Researcher: The target is a TusE/DsrC/DsvC family sulfur relay protein from Mailhella: MAEVSYEGKTFEVDEDGFLLRFDDWCPEWLDYVKESEGIAELSDDHKKVIDFLQDYYKKNGIAPMVRIMTKNTGYKLKDIYALFPSGPGKGACKMAGLPKPTGCV

The starting nanobody, numbered sequentially: QVQLVESGGGLVQAGGSLRLSCGASGTIEVINVMGWYRQASGKQRELVASIRIDGTASYADSVKGRFTISRDNAKNTVYLQMNSLKPEDTAVYYCKAILYGRAGDEFYWGQGTQVTVSS

Predicted starting complex, target first:
Amino acid sequence: MAEVSYEGKTFEVDEDGFLLRFDDWCPEWLDYVKESEGIAELSDDHKKVIDFLQDYYKKNGIAPMVRIMTKNTGYKLKDIYALFPSGPGKGACKMAGLPKPTGCV
Amino acid sequence: QVQLVESGGGLVQAGGSLRLSCGASGTIEVINVMGWYRQASGKQRELVASIRIDGTASYADSVKGRFTISRDNAKNTVYLQMNSLKPEDTAVYYCKAILYGRAGDEFYWGQGTQVTVSS
Repeated sequence: MAEVSYEGKTFEVDEDGFLLRFDDWCPEWLDYVKESEGIAELSDDHKKVIDFLQDYYKKNGIAPMVRIMTKNTGYKLKDIYALFPSGPGKGACKMAGLPKPTGCV
Repeated sequence: QVQLVESGGGLVQAGGSLRLSCGASGTIEVINVMGWYRQASGKQRELVASIRIDGTASYADSVKGRFTISRDNAKNTVYLQMNSLKPEDTAVYYCKAILYGRAGDEFYWGQGTQVTVSS
């Protein structure tokens, strides 16, 4: 268990930097991960993926497998890496506030 | 433990160009992301452009097509080429470096360099 500080706010994270609790997700967490990914501005495409991930997690209690993410968003894996340079796990799932995925990477 | 020093700011006429540089020094293994932020008087600081170690760049909509970010990994230096400058680009420009950690990333800021665009 570790802590991340960003803009005066602290977050509890696992040893790989994922939020420990989805309910701690907030705009500051989004900004922290966005900046760490080197993304200057989130597009509607970014938001579509994040919304899907959060809705899926709320319903199922786990992160979706990559195949489920690509099928349901309509983006191919290549497109996910273009949107989230660290990929579907450390990029998209982390930004969405999901815990460290076992099946998403 | 990482120090960032910006240079290249100054006064320029609208439509002109300016090139900012930011060199990083100190105890550095890898700088994963470097970026430029700006803060105009009375406004919040905003991200202008960022570039990953592999050269992948991202830009704010307000500067796309006019600004180009680049980096020299051997020198730990990031550049911002600013073309077609507008009075609205007037701000203090800050360099930022991000070093990835396992659980949390380390963020470092420069002191800033003033850019003034006259009409």

Modeller: All structures and effects described here are a structural model's predictions, unverified by measurement.

Researcher: The first round is Y100→N in CDR3. The tyrosine rests against target S36 and hydrogen-bonds to its backbone. Is the variant predicted to bind worse than the starting design?

Modeller: Yes, worse, so tyrosine stays. Asparagine hardly reaches S36, probably being too short to keep either contact.

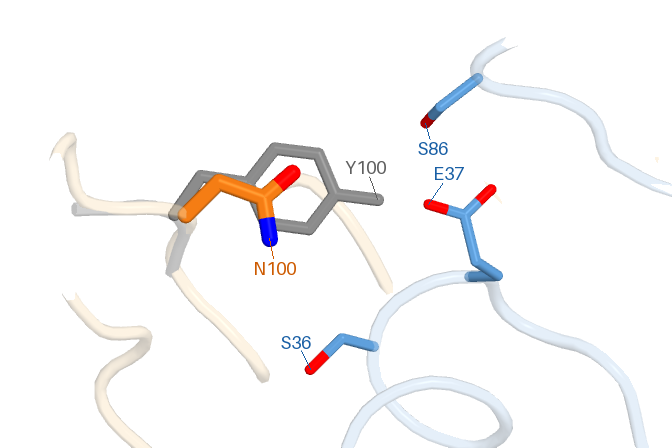
Y100→N near S36, E37 and S86, with the old side chain gray, the new one orange and target residues blue. Throughout, dashed lines are the polar contacts of just the one model drawn; the text goes by what most predictions agree on, which may be fewer bonds.

Researcher: Does V33→Q + A103→R disrupt the modelled association? V33 in CDR1 lies against target G38, and A103 in CDR3 against target E15.

Modeller: Yes, severely, and both are dropped. No reliable binding pose emerges. Either larger side chain might crowd the interface, but this pair cannot tell us which.

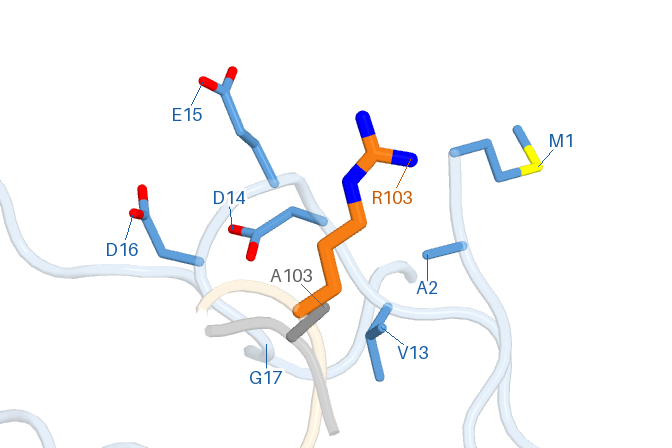
A103→R beside target A2 and V13 through G17.

Researcher: What is your verdict on K96→Y + A103→H: help, hindrance or neither? K96 in CDR3 forms a salt bridge with target E35, while A103 touches E15.

Modeller: A large predicted hindrance, with no dependable pose. Tyrosine cannot supply lysine's positive charge and histidine needs more room than alanine, so either could contribute.

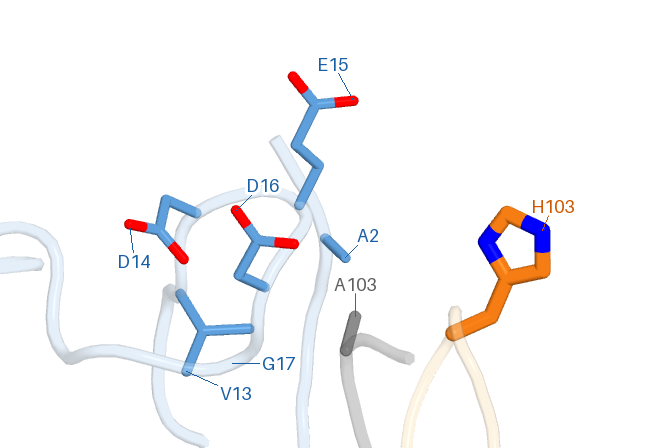
A103→H laid onto the earlier design's pose, near target A2 and V13 through G17.

Researcher: Take A103→N alone, at that same contact with E15. Is its predicted binding worse than the working design's?

Modeller: Yes, far worse, and again the pose is uncertain. Even a modest polar replacement is enough, which suggests little room beside this target loop. We still have the starting sequence.

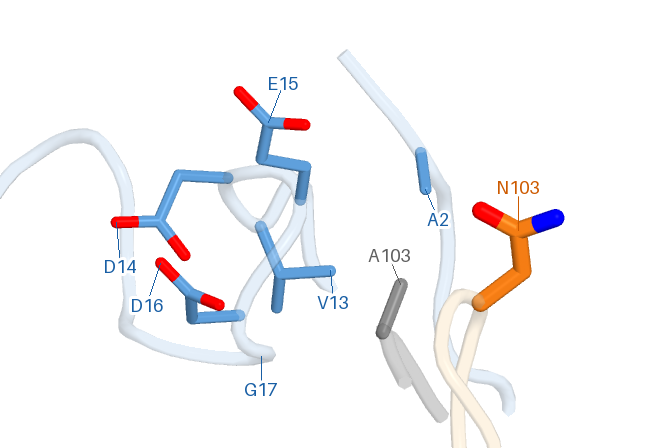
A103→N next to target A2 and V13 through G17.

Researcher: Does I28→L + I31→L disrupt association? Neither of these CDR1 isoleucines touches the target consistently.

Modeller: Yes, predicted association weakens, so both stay. The leucines make no lasting contact either, but nearby V33 loses its packing against target G38. Moving the side-chain branch points may reshape CDR1.

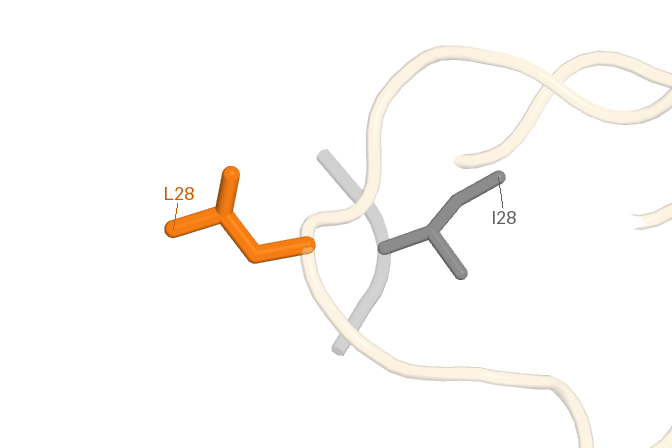
I28→L, with no target residue close enough to draw.

Researcher: How would you judge D105→Y in CDR3? The aspartate hydrogen-bonds to target S36, and its backbone to target Y32.

Modeller: A major hindrance in the prediction, so it is discarded. Tyrosine lies against Y32 and S36 and hydrogen-bonds to target E37, but both original bonds go, as does binder Y100's packing on S36. The bulky ring probably displaces a well-fitted polar arrangement.

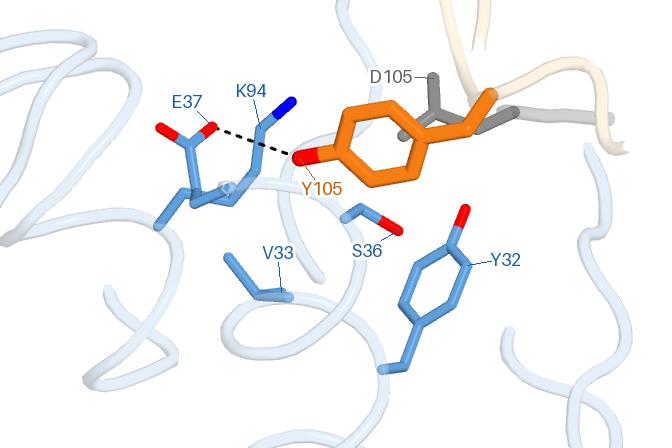
D105→Y among target Y32, V33, S36, E37 and K94.

Researcher: Next is Y100→H, replacing the ring that rests on target S36 and bonds to its backbone. Is binding expected to be worse?

Modeller: No, it's better, and this becomes the working design. Histidine keeps the backbone bond and adds another hydrogen bond to S36, while binder D105 now packs against target Y32. Its ring nitrogens seem to offer a reach and geometry that asparagine's amide lacks.

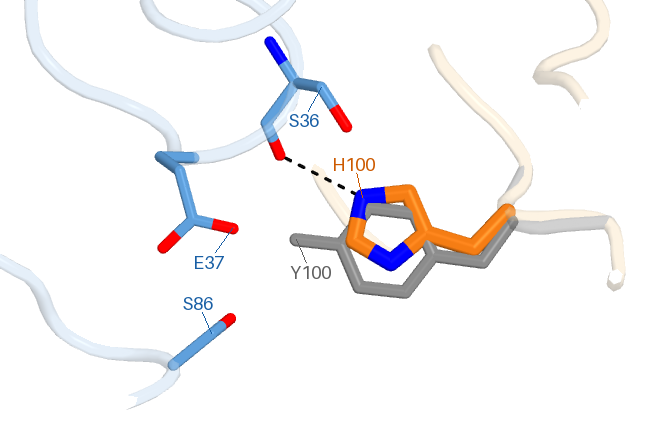
Y100→H near target S36, E37 and S86.

Researcher: Does K96→A, at the salt bridge with target E35, disrupt association?

Modeller: Yes, predicted association suffers badly, and no convincing pose remains. Alanine has neither the charge nor the length to meet E35, so that pairing is probably an anchor. Lysine stays.

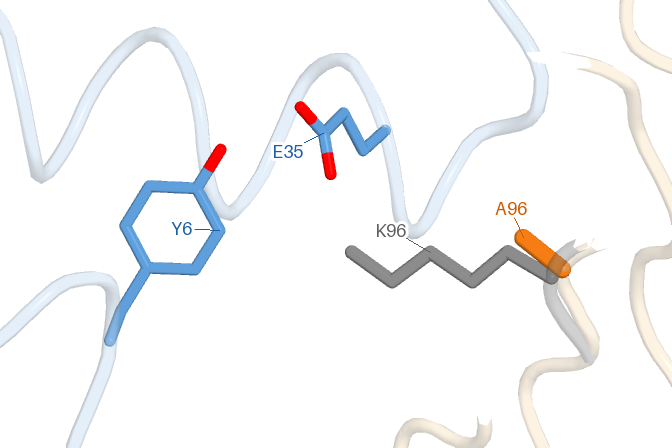
K96→A laid onto the earlier design's pose, near target Y6 and E35.

Researcher: And your verdict on H100→P + A103→G? H100 hydrogen-bonds to target S36, while A103 now only brushes the target around E15.

Modeller: A large predicted hindrance, and neither is kept. Proline has no stable target contact, and binder R102 loses its hydrogen bond and packing with E15 and its salt bridge with D16. Glycine gains a backbone bond to target G17, and binder S50 and F107 gain contacts too, without compensating. A rigid proline and a flexible glycine together may rearrange CDR3.

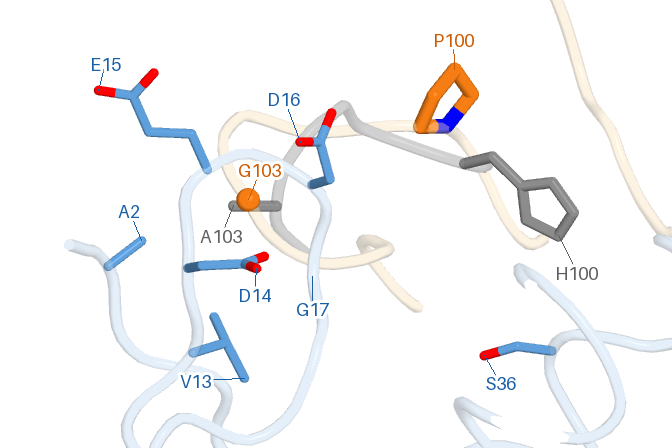
H100→P + A103→G with target S36, A2 and V13 through G17.

Researcher: Consider S58→Y + Y59→R in CDR2. S58 nestles against target I39 and A40 and bonds to A40's backbone, whereas Y59 grazes A40 and E41. Is predicted binding worse?

Modeller: Yes, much worse, with no trustworthy pose, so both are dropped. Tyrosine may not fit where serine approaches the backbone so closely, though the arginine could also be responsible.

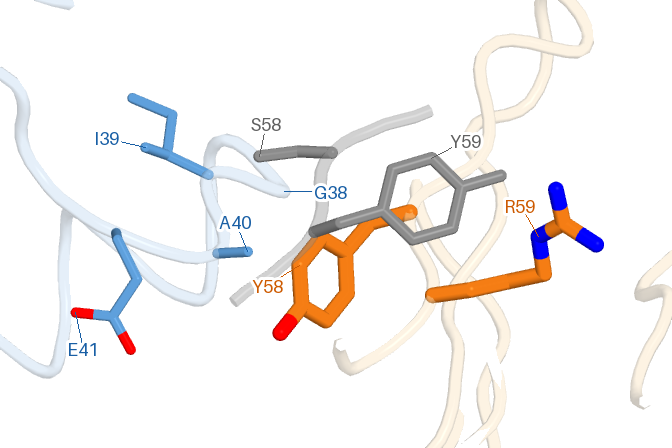
S58→Y + Y59→R along target G38, I39, A40 and E41.

Researcher: Does S50→A in CDR2 disrupt association? The serine sits against target G38.

Modeller: No, association is predicted to improve, and A50 joins H100 in the working design. Alanine makes the same contact, so the contacts alone don't explain the gain. Possibly a methyl group suits this snug spot better than a hydroxyl that must shed water.

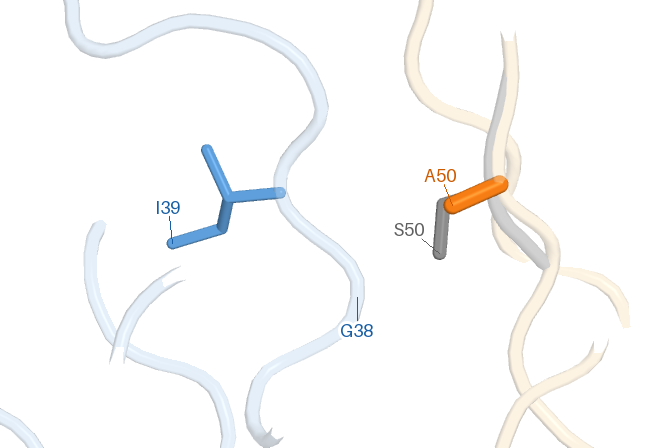
S50→A facing target G38 and I39.

Researcher: Would you call K96→R a help, a hindrance or neither? The lysine pairs with target E35.

Modeller: A predicted hindrance, so lysine remains. Arginine forms salt bridges with both E35 and target E7, and binder F107 gains packing on E35, so the contacts don't account for the loss. Charge alone appears insufficient, and lysine's slimmer tip may fit better.

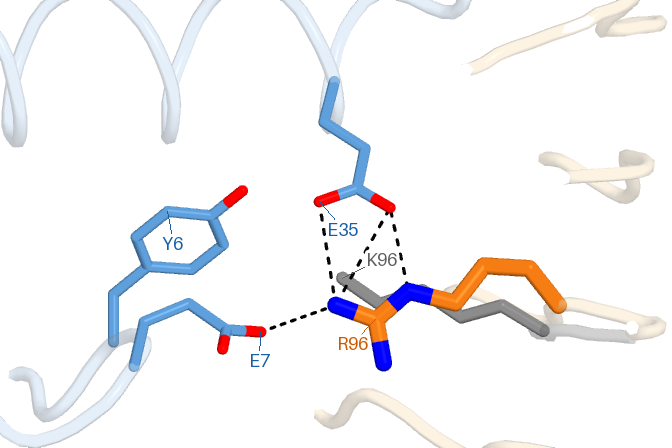
K96→R among target Y6, E7 and E35.

Researcher: G104→K changes a CDR3 glycine that just skims target V4 and Y32. Is the variant expected to bind worse?

Modeller: No, they're comparable, and glycine stays. Lysine only grazes those residues and target E3. Binder I98 and A103 gain packing on S36 and E15, while H100 loses a bond to S36 and D105 its packing on Y32. These shifts may cancel out.

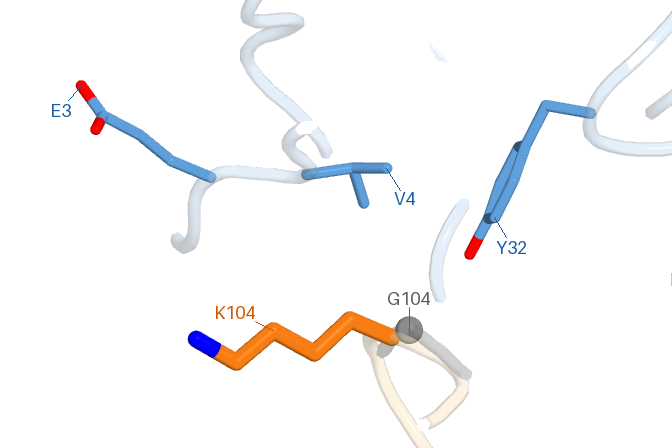
G104→K near target E3, V4 and Y32.

Researcher: Does R52→K in CDR2 disrupt association? The arginine forms a salt bridge with target E37, bonds to its backbone and leans on target P85.

Modeller: Yes, the modelled association is weaker, so we keep arginine. Lysine retains the charge but scarcely touches E37, G38 or P85. Arginine's longer reach and broad, hydrogen-bonding tip are probably what this site needs.

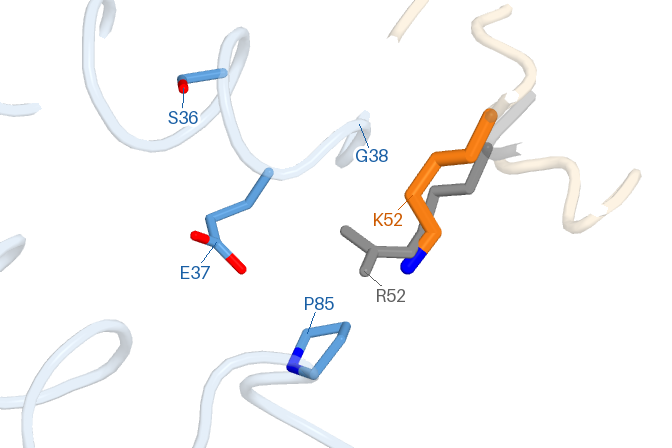
R52→K beside target S36, E37, G38 and P85.

Researcher: What about R102→K in CDR3: help, hindrance or neither? This arginine lies against target E15 and D16, with a salt bridge to D16.

Modeller: Neither, really, in the prediction, and R102 stays. Lysine keeps only the packing on E15. The D16 bridge therefore seems dispensable, perhaps because a positive charge near this acidic loop is enough.

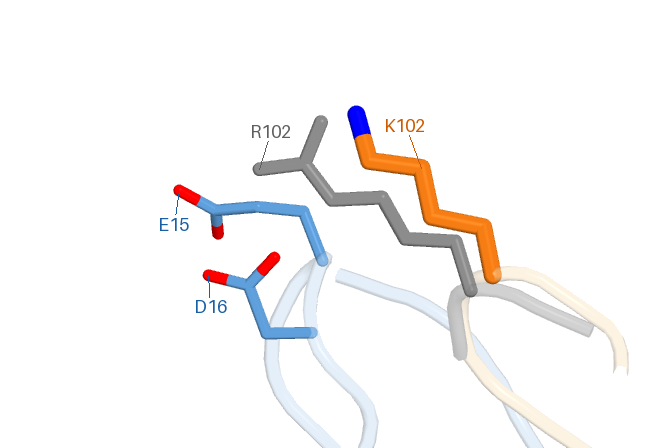
R102→K next to target E15 and D16.

Researcher: Now T56→R + F107→M. T56 in CDR2 has no regular target contact, and F107 in CDR3 rests on target Y6 and Y32. Is predicted binding worse than the working design's?

Modeller: No, it's better, and both are kept. R56 reaches the backbone of target Y81 with a hydrogen bond and packs against P85, while methionine preserves the contacts with both tyrosines. Arginine may extend the interface and flexible methionine may settle well between the rings, but their contributions cannot be separated.

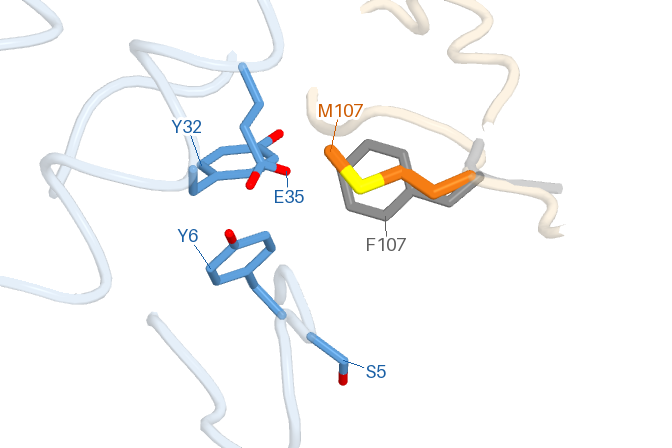
F107→M among target S5, Y6, Y32 and E35.

Researcher: Which design is best overall?

Modeller: The one carrying S50→A + T56→R + Y100→H + F107→M. It has a confidently modelled interface and is predicted to bind far better than the start: QVQLVESGGGLVQAGGSLRLSCGASGTIEVINVMGWYRQASGKQRELVAAIRIDGRASYADSVKGRFTISRDNAKNTVYLQMNSLKPEDTAVYYCKAILHGRAGDEMYWGQGTQVTVSS

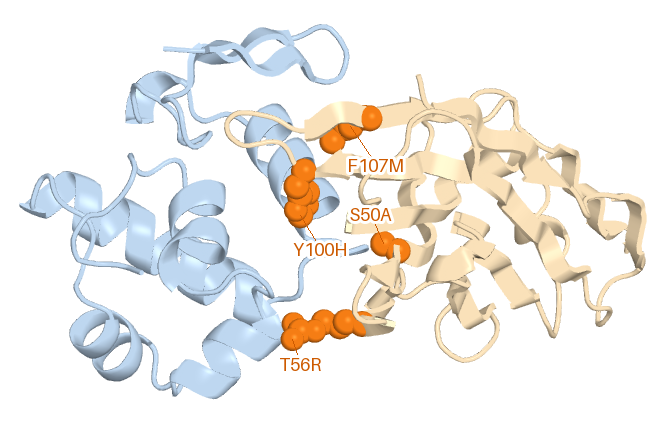
The final complex, target pale blue and binder pale orange, with side chains that differ from the start as orange spheres.

Researcher: What does this target want from a binder?

Modeller: The predictions favor a close fit along target Y32 to E41. In CDR3, that means lysine at 96 for E35, and histidine at 100 and aspartate at 105 for hydrogen bonds to S36. In CDR2, they favor arginine at 52 for E37 and P85, and alanine at 50 against G38. Binder V33, S58 and the framework residues Y37, L47 and D61 also contact this stretch, though none is tested alone.

Around that core, they favor alanine at 103, with arginine or lysine at 102 facing target E15 and D16. Arginine at 56, reaching Y81 and P85, and methionine at 107, against Y6 and Y32, are supported as a pair.

The predictions argue against enlarging 103, putting a bulky ring at 105, using asparagine at 100, or swapping both CDR1 isoleucines for leucine. They also discourage treating lysine and arginine as interchangeable at 52 and 96, where shape appears to matter alongside charge.